Scientist: The target is the tRNA-binding domain of methionine--tRNA ligase from Parabacteroides distasonis.

Target sequence: DFMKLDIRVGTVLECVKVPKADKLLQFRIDDGLEKRTIVSGIAQHYKPEELVGKQVCFIANLAPRKLKGIVSEGMILSAENFDGKLAVITPEKEVKPGSEVK

Starting nanobody, numbered sequentially along the chain: QVQLVESGGGVVQAGGSLRLSCAASGSTFSIKRMAWYRQAPGNVRRLVAAIGRSGSSTNYEDSVRGRFTISRDNAENTVSLQMNSLKPEDTAIYYCNVIAVNTETYTGVPSWGQGTQVTVSS

The two are predicted to dock like this:
């Protein structure tokens, strides 16, 4: 049986670089239920200040993973061009945190 | 690691009520979000309701809002779904899902129940 990915919109409350991990950003996301931590490997594409206050799409039902000592509770969705340029996926209009992506 | 035991499913007339329960067991984990998903015949599994660690924050699929209530008991590591005003379209296999982290290794443990059938007859 295929498990459906539960993709939601969340608001970035905080974003910081992960010490000694130059590719990682640590996010605090308002997921509509609580604040969750997600670690993402997009630091070479974004400075933290660009992301605070933005809405992102994330996978809400992944098993947490420990990355550089931080428990990551999901995955932020991004699109990457063939030339390696990357952009986070965001709703075109503001929605409530926790809104379903369908 | 984390073991989930679901109960409370069954056959009920439209307009009726059922209460689902899911007990999570294991002594070396921290349970974060708990949730109920359902899968109707021919469809993918979709979220019904979720509840945060404290038990005070909840999220519901629009079609069940006002009819279903999710709750959790952190002392017993159980999550429940009170389903009122049931409709034939609520017929599905209901699955318990938890997000859990092993307290010694700090690694996630994906956990789903086996599912419990809810059938609402008209």
């Amino acid at each position: 049986d295929f498990m459906k990915l539960d993709i939601r919109v969340g608001t970035v409350l905080e974003c910081v670089k992960v010490p000694k991990a130059d590719k990682l950003l640590q996010f605090r996301i308002d997921d509509g239920l609580e604040k969750r931590t997600i670690v993402s490997g997009i630091a070479q594409h974004y400075k933290p200040e660009e992301l605070v206050g933005k809405q992102v799409c994330f996978i809400a039902n992944l098993a947490p993973r420990k990355l550089k000592g931080i428990v990551s509770e999901g995955m932020i969705l991004s699109a990457e061009n063939f030339d390696g340029k990357l952009a986070v996926i965001t709703p075109e209009k503001e929605v409530k945190p926790g809104s379903e992506v369908k | 690691q984390v073991q989930l035991v679901e109960s409370g499913g069954g056959v009920v007339q439209a307009g009726g009520s059922l209460r689902l329960s899911c007990a999570a067991s294991g002594s070396t984990f921290s349970i974060k979000r708990m949730a109920w998903y359902r899968q109707a015949p021919g469809n993918v599994r979709r979220l019904v309701a979720a509840i945060g660690r404290s038990g005070s924050s909840t999220n519901y699929e629009d079609s069940v809002r006002g009819r279903f209530t999710i709750s959790r008991d952190n002392a017993e590591n159980t999550v429940s779904l009170q389903m009122n005003s049931l409709k034939p379209e609520d017929t599905a296999i209901y699955y318990c899902n938890v997000i859990a982290v092993n307290t010694e290794t700090y690694t996630g443990v994906p956990s789903w129940g086996q599912g419990t059938q809810v059938t609402v007859s008209s």

What is the site like?

Colleague: It spans target loops around L33 and P64, nearby strands and a helix at the start of the chain. All structures and effects here come from prediction, and real binding may differ.

Scientist: Take I51V and R53E in CDR2, with Y106Q in CDR3. The starting design has no reliable pose, so their old contacts are unknown. Do they weaken binding?

Colleague: No, they are predicted to strengthen it, making this the current lead. V51 grazes target L33, E53 makes a backbone hydrogen bond with target E34, and Q106 rests on target K66 and V71. No single change can take the credit.

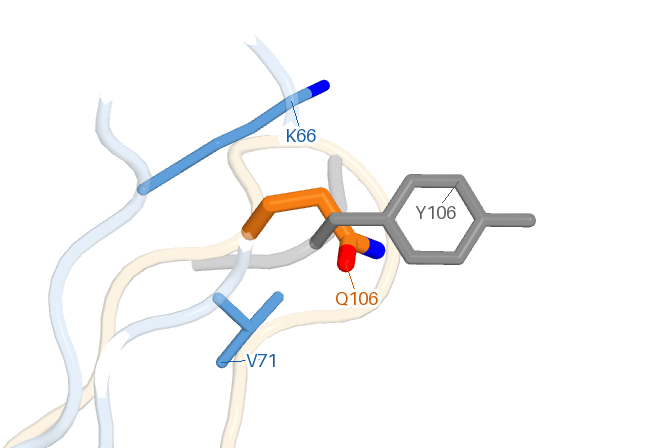
Y106Q beside target K66 and V71, with the old side chain gray, the new one orange and the target blue. Throughout, dashed lines are the polar contacts of just the one model drawn; some don't hold up in repeat predictions, and the text doesn't count them.

Scientist: Next come Q106D and P110L in CDR3, where Q106 lies against target K66 and V71, and P110 against target A63. What is your estimate?

Colleague: Much stronger binding, by this estimate, so both are carried forward. D106 forms a salt bridge with target K66, L110 covers target N61, L62 and A63, and framework R45 reaches target M3. Charge pairing and broader packing probably both help.

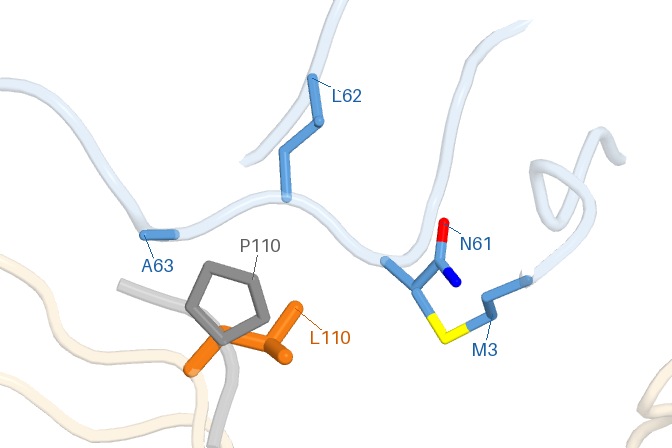
P110L with target M3, N61, L62 and A63.

Scientist: In CDR2, A50 skims target L33, and G52 skims target L33 and E34. How does A50V with G52V compare with the current lead?

Colleague: It is predicted to bind more weakly. Both valines press on that loop, and binder R33 pairs with target E34, but binder R33, L47 and E53 each lose a contact. The added bulk may displace its neighbors.

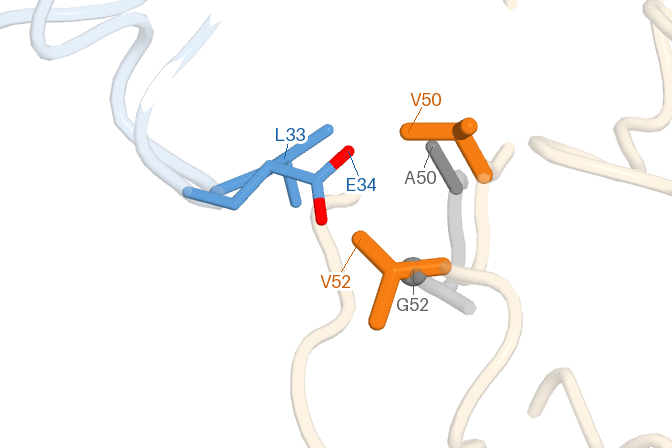
G52V and A50V with target L33 and E34.

Scientist: Is A50N alone, at that same light contact with target L33, a gain or a loss?

Colleague: A large predicted loss, with no dependable pose. Both valine and asparagine are bigger than alanine, so space may be short here.

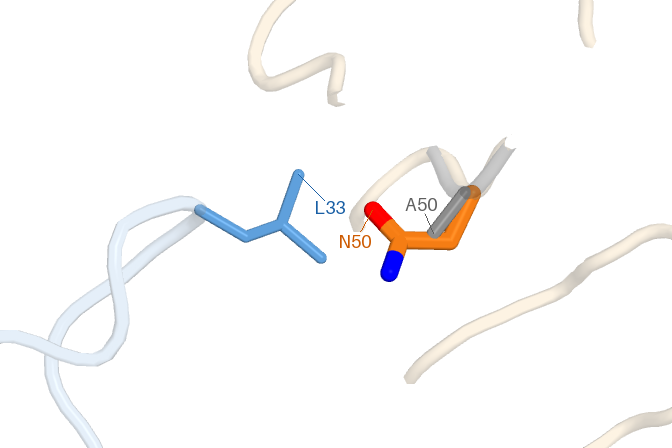
A50N near target L33, overlaid on the earlier pose.

Scientist: Consider R33G in CDR1, S57R in CDR2 and I99L in CDR3. Binder R33 lies on target L33 near the like-charged R36. S57 touches target L33 and E34, hydrogen bonding to the former's backbone, and I99 meets target P64. Tighter or looser?

Colleague: Far looser in the model, and the pose changes. G33 has no steady contact, R57 meets target M3, and L99 meets target L5 and I59. Disturbing three contacts together may undo the original fit.

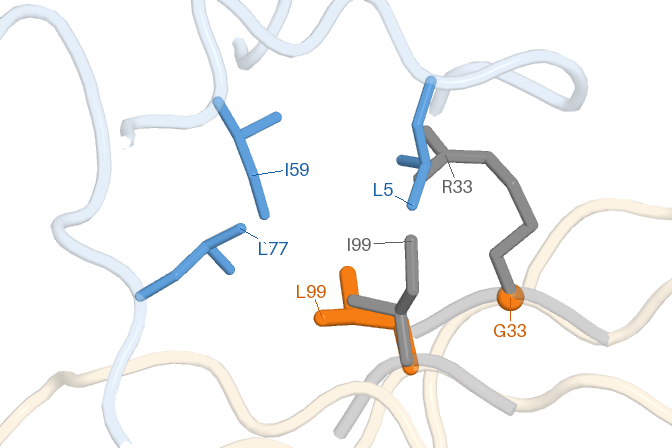
I99L and R33G with target L5, I59 and L77, the old binder overlaid on the new pose.

Scientist: Assume N59W in CDR2, where the asparagine only brushes target G32, L33 and G98. Is binding predicted to drop?

Colleague: No, it is predicted to rise, and this becomes the current lead. W59 packs against target R8, while binder R33 and Y37 gain hydrogen bonds to target N61. A broad aromatic ring suits arginine's flat, positive end, which may explain the gain.

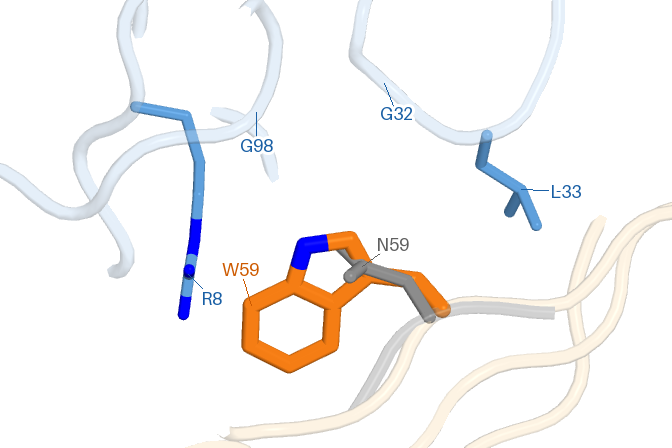
N59W with target R8, G32, L33 and G98.

Scientist: S54 in CDR2 makes slight contact with target E34. Does S54T weaken binding?

Colleague: No, predicted binding is about the same, and the current lead stays. T54 has no steady contact, so the extra methyl probably has little to act on.

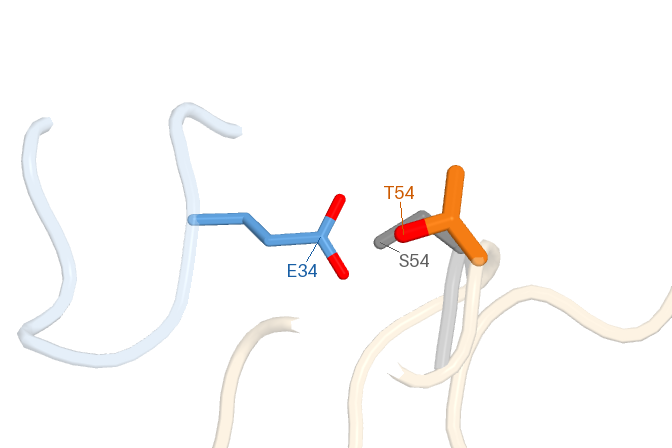
S54T near target E34.

Scientist: L110 covers target N61, L62 and A63. What is your estimate for L110Y?

Colleague: It greatly weakens binding, by this estimate, and leaves no reliable pose. A rigid aromatic ring may not fit where leucine does.

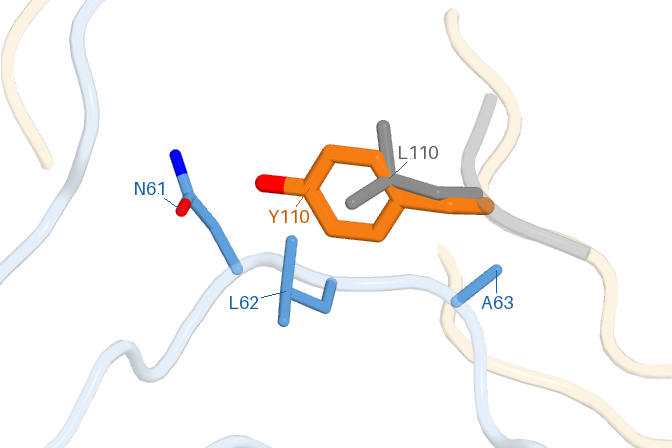
L110Y with target N61, L62 and A63.

Scientist: D106 packs and forms a salt bridge with target K66. How does going back with D106Q compare?

Colleague: Computed binding is far weaker, with no settled pose. Glutamine allowed a pose in an earlier variant, but this isolated change suggests that the current lead depends on a negative charge facing the lysine.

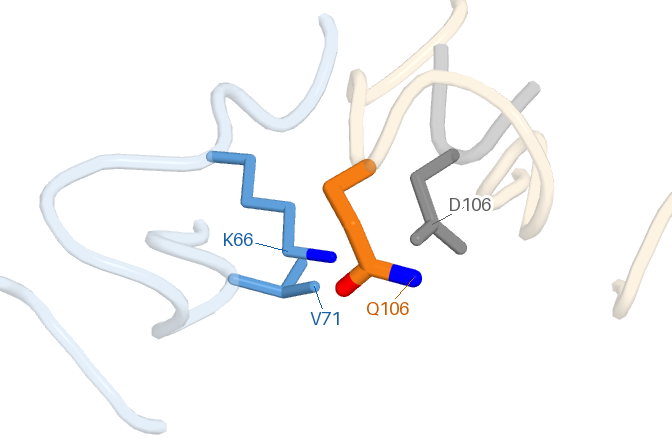
D106Q near target K66 and V71, overlaid on the earlier pose.

Scientist: Now E53D, T58R and I99Y. E53 has its backbone hydrogen bond with target E34, T58 in CDR2 grazes target G32 and L33, and I99 rests on target P64. Gain or loss?

Colleague: A large loss, as modelled. D53 sits near the like-charged target E34, R58 only brushes target L33, and Y99 meets target P64 and E73. Binder R33 pairs with target E73, but it and Y37 lose their bonds to target N61. Repulsion and crowding could both contribute.

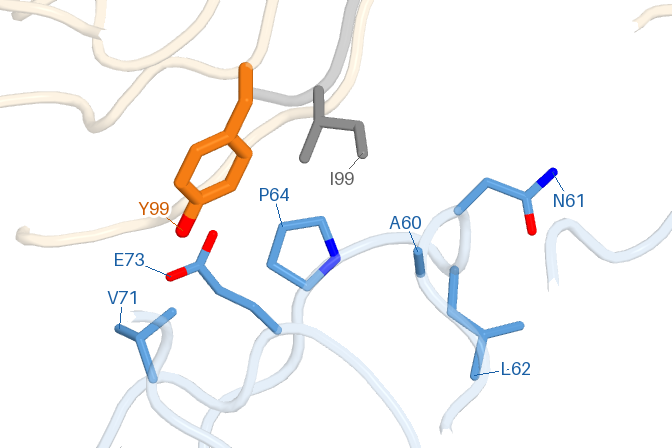
I99Y with target N61, P64 and E73.

Scientist: G52 skims target L33 and E34, beside the backbone bond from E53. Is G52H with E53R tighter or looser?

Colleague: Much looser, by prediction. H52 packs and hydrogen bonds with target E34, but R53 finds no steady partner despite its opposite charge. Binder R33 loses target N61, and S57 loses target L33. The new bond apparently cannot repay those losses.

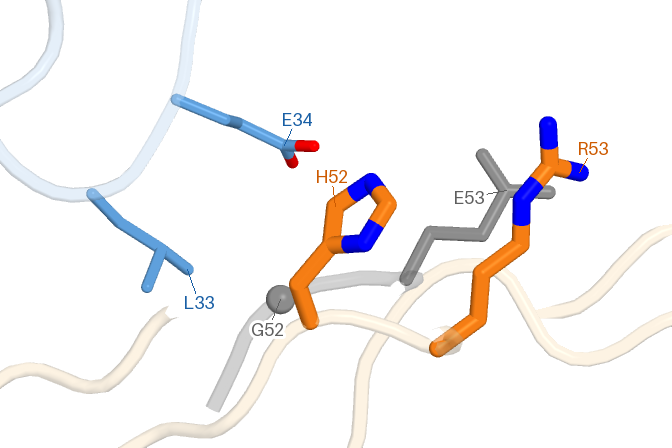
G52H and E53R with target L33 and E34.

Scientist: Assume G52D at that same glycine, plus V101I in CDR3, where valine touches target P64. Is binding predicted to drop?

Colleague: Yes, steeply, and the binder sits differently. D52 grazes target F2 and M3, while I101 meets target M75. Aspartate might be repelled by target E34, though either change could cause the move.

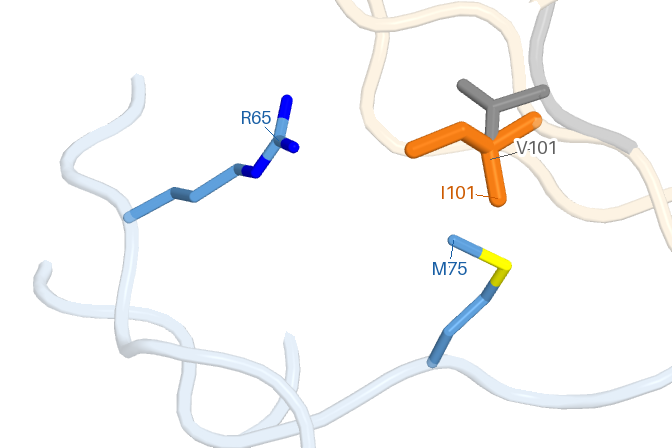
V101I with target R65 and M75, the old binder overlaid on the new pose.

Scientist: K32 in CDR1 brushes target E73, S57 lies on target L33 and E34, and A100 in CDR3 brushes target P64. Do K32Y, S57L and A100Q weaken binding?

Colleague: Yes, the predicted drop is large. With no trustworthy pose, there are no contacts to show which change is responsible.

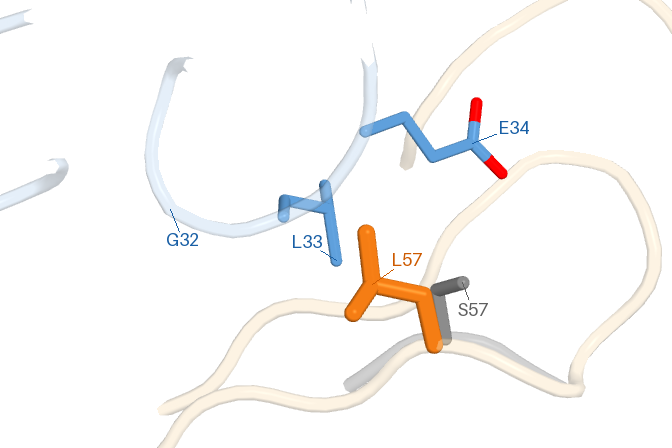
S57L near target G32, L33 and E34, overlaid on the earlier pose.

Scientist: What is your estimate for R33V, E53R and W59Y? Binder R33 touches target L33 and bonds to target N61, E53 bonds to target E34, and W59 rests on target R8.

Colleague: Much weaker binding, by this estimate, and no firm pose. Valine cannot make arginine's side-chain hydrogen bond, but the other two changes may matter as much.

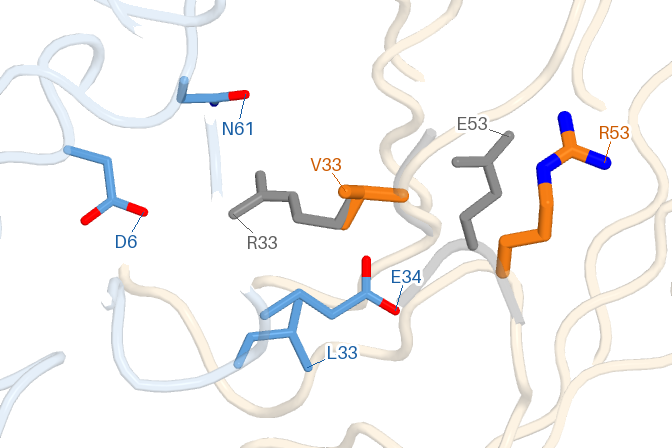
R33V and E53R near target D6, L33, E34 and N61, overlaid on the earlier pose.

Scientist: How does S54T with L110F compare? S54 grazes target E34, and L110 spans target N61 to A63.

Colleague: It is expected to bind far more weakly. T54 again lacks a steady contact, F110 keeps target N61 and A63 but misses L62, and binder R33 and Y37 lose their bonds to target N61. Since S54T alone is neutral, the ring is the likely cause, as with tyrosine.

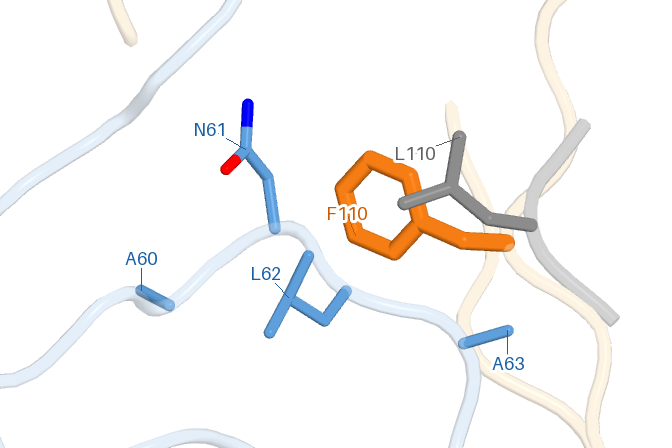
L110F with target A60, N61, L62 and A63.

Scientist: I99 sits against target P64. Is I99L alone a gain or a loss?

Colleague: A large predicted loss. L99 touches target P64 and E73, but binder V101 leaves target P64, and Y37 stops packing on target D6. Framework R46 moves away from the like-charged target K102, evidently without compensating. Leucine and isoleucine are the same size, so branching probably matters.

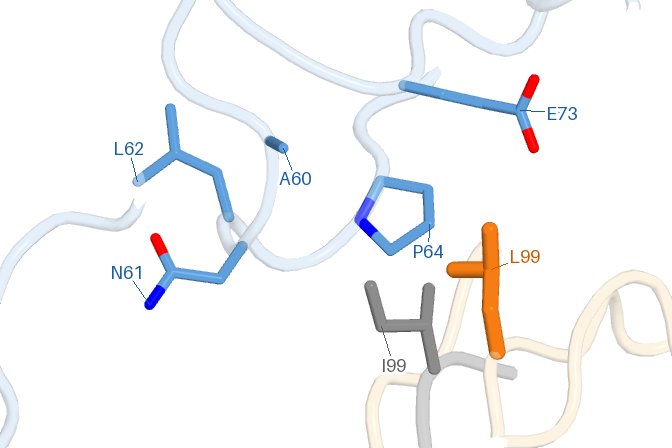
I99L with target N61, P64 and E73.

Scientist: Take S57L, W59Y and V101L. S57 meets target L33 and E34, W59 meets target R8, and V101 meets target P64. Tighter or looser?

Colleague: Far looser in the prediction. L57 keeps the same partners, Y59 bonds to target R8 and touches target L33, and L101 shifts to target V71. Binder R33 gains salt bridges with target D31 and E34, but it and Y37 lose their bonds to target N61, which may be worth more.

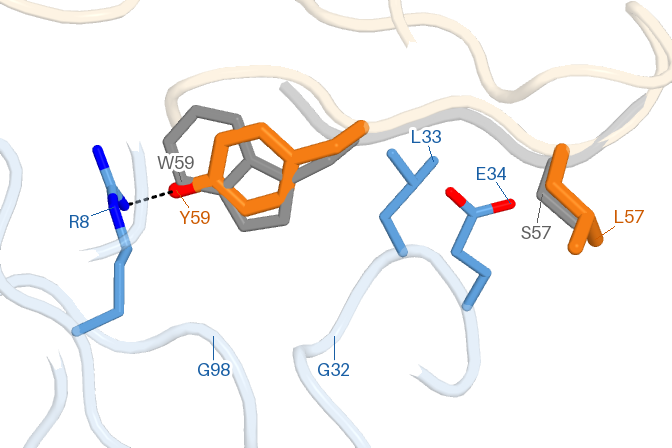
W59Y and S57L with target R8, L33 and E34.

Scientist: Assume G52K and E53R, replacing the glycine beside target L33 and E34 and the glutamate bonded to target E34. Is binding predicted to drop?

Colleague: Yes, sharply, with no reliable pose. Positive charges might seem to suit target E34, but the long side chains may have no room.

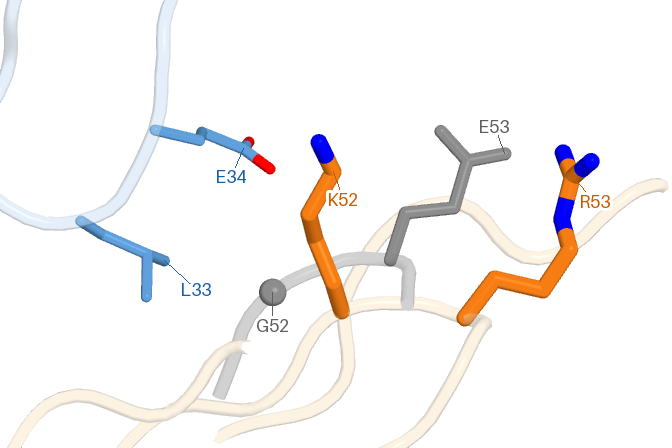
G52K and E53R with target L33 and E34.

Scientist: G52 skims that same loop. In CDR3, N97 brushes target N61, and V109 brushes target A63 and P64. Do G52L, N97H and V109Y weaken binding?

Colleague: Yes, heavily in the model, and no clear pose emerges. All three add bulk, so crowding is plausible, though there are no contacts to confirm it.

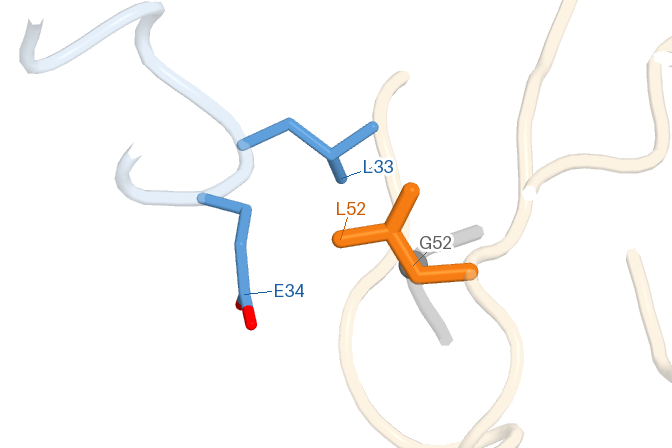
G52L with target L33 and E34.

Scientist: Which design comes out best, and what does this target want?

Colleague: The best carries I51V, R53E, N59W, Y106D and P110L. It has a confidently modelled interface and far stronger predicted binding than the start.

Final sequence: QVQLVESGGGVVQAGGSLRLSCAASGSTFSIKRMAWYRQAPGNVRRLVAAVGESGSSTWYEDSVRGRFTISRDNAENTVSLQMNSLKPEDTAIYYCNVIAVNTETDTGVLSWGQGTQVTVSS

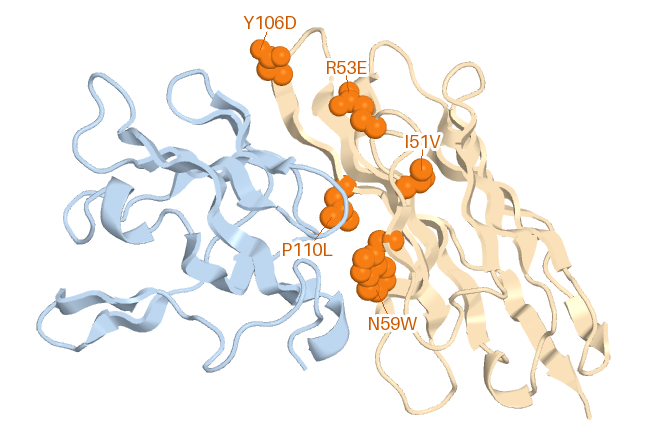
The final complex, with the target pale blue, the binder pale orange and the changed side chains as orange spheres.

Colleague: The predictions favor aspartate at binder position 106 facing target K66, leucine at 110 across target N61 to A63, and tryptophan at 59 against target R8. They favor branched I99 and V101 on target P64, where binder G108 adds a backbone hydrogen bond. Binder R33 and Y37 supply hydrogen bonds to target N61, while E53 and S57 hold the target loop at L33 and E34. The framework takes part too: binder V44, R45 and L47 pack on target F2, M3 and R8 respectively, and binder R46 pairs with target E100.

The predictions argue against aromatic rings at binder position 110, leucine at 99 and losing the charge at 106. They also favor keeping binder A50 and G52 small, although the glycine is only ever changed alongside other residues. A new contact seems to be worth little here if it costs the existing ones.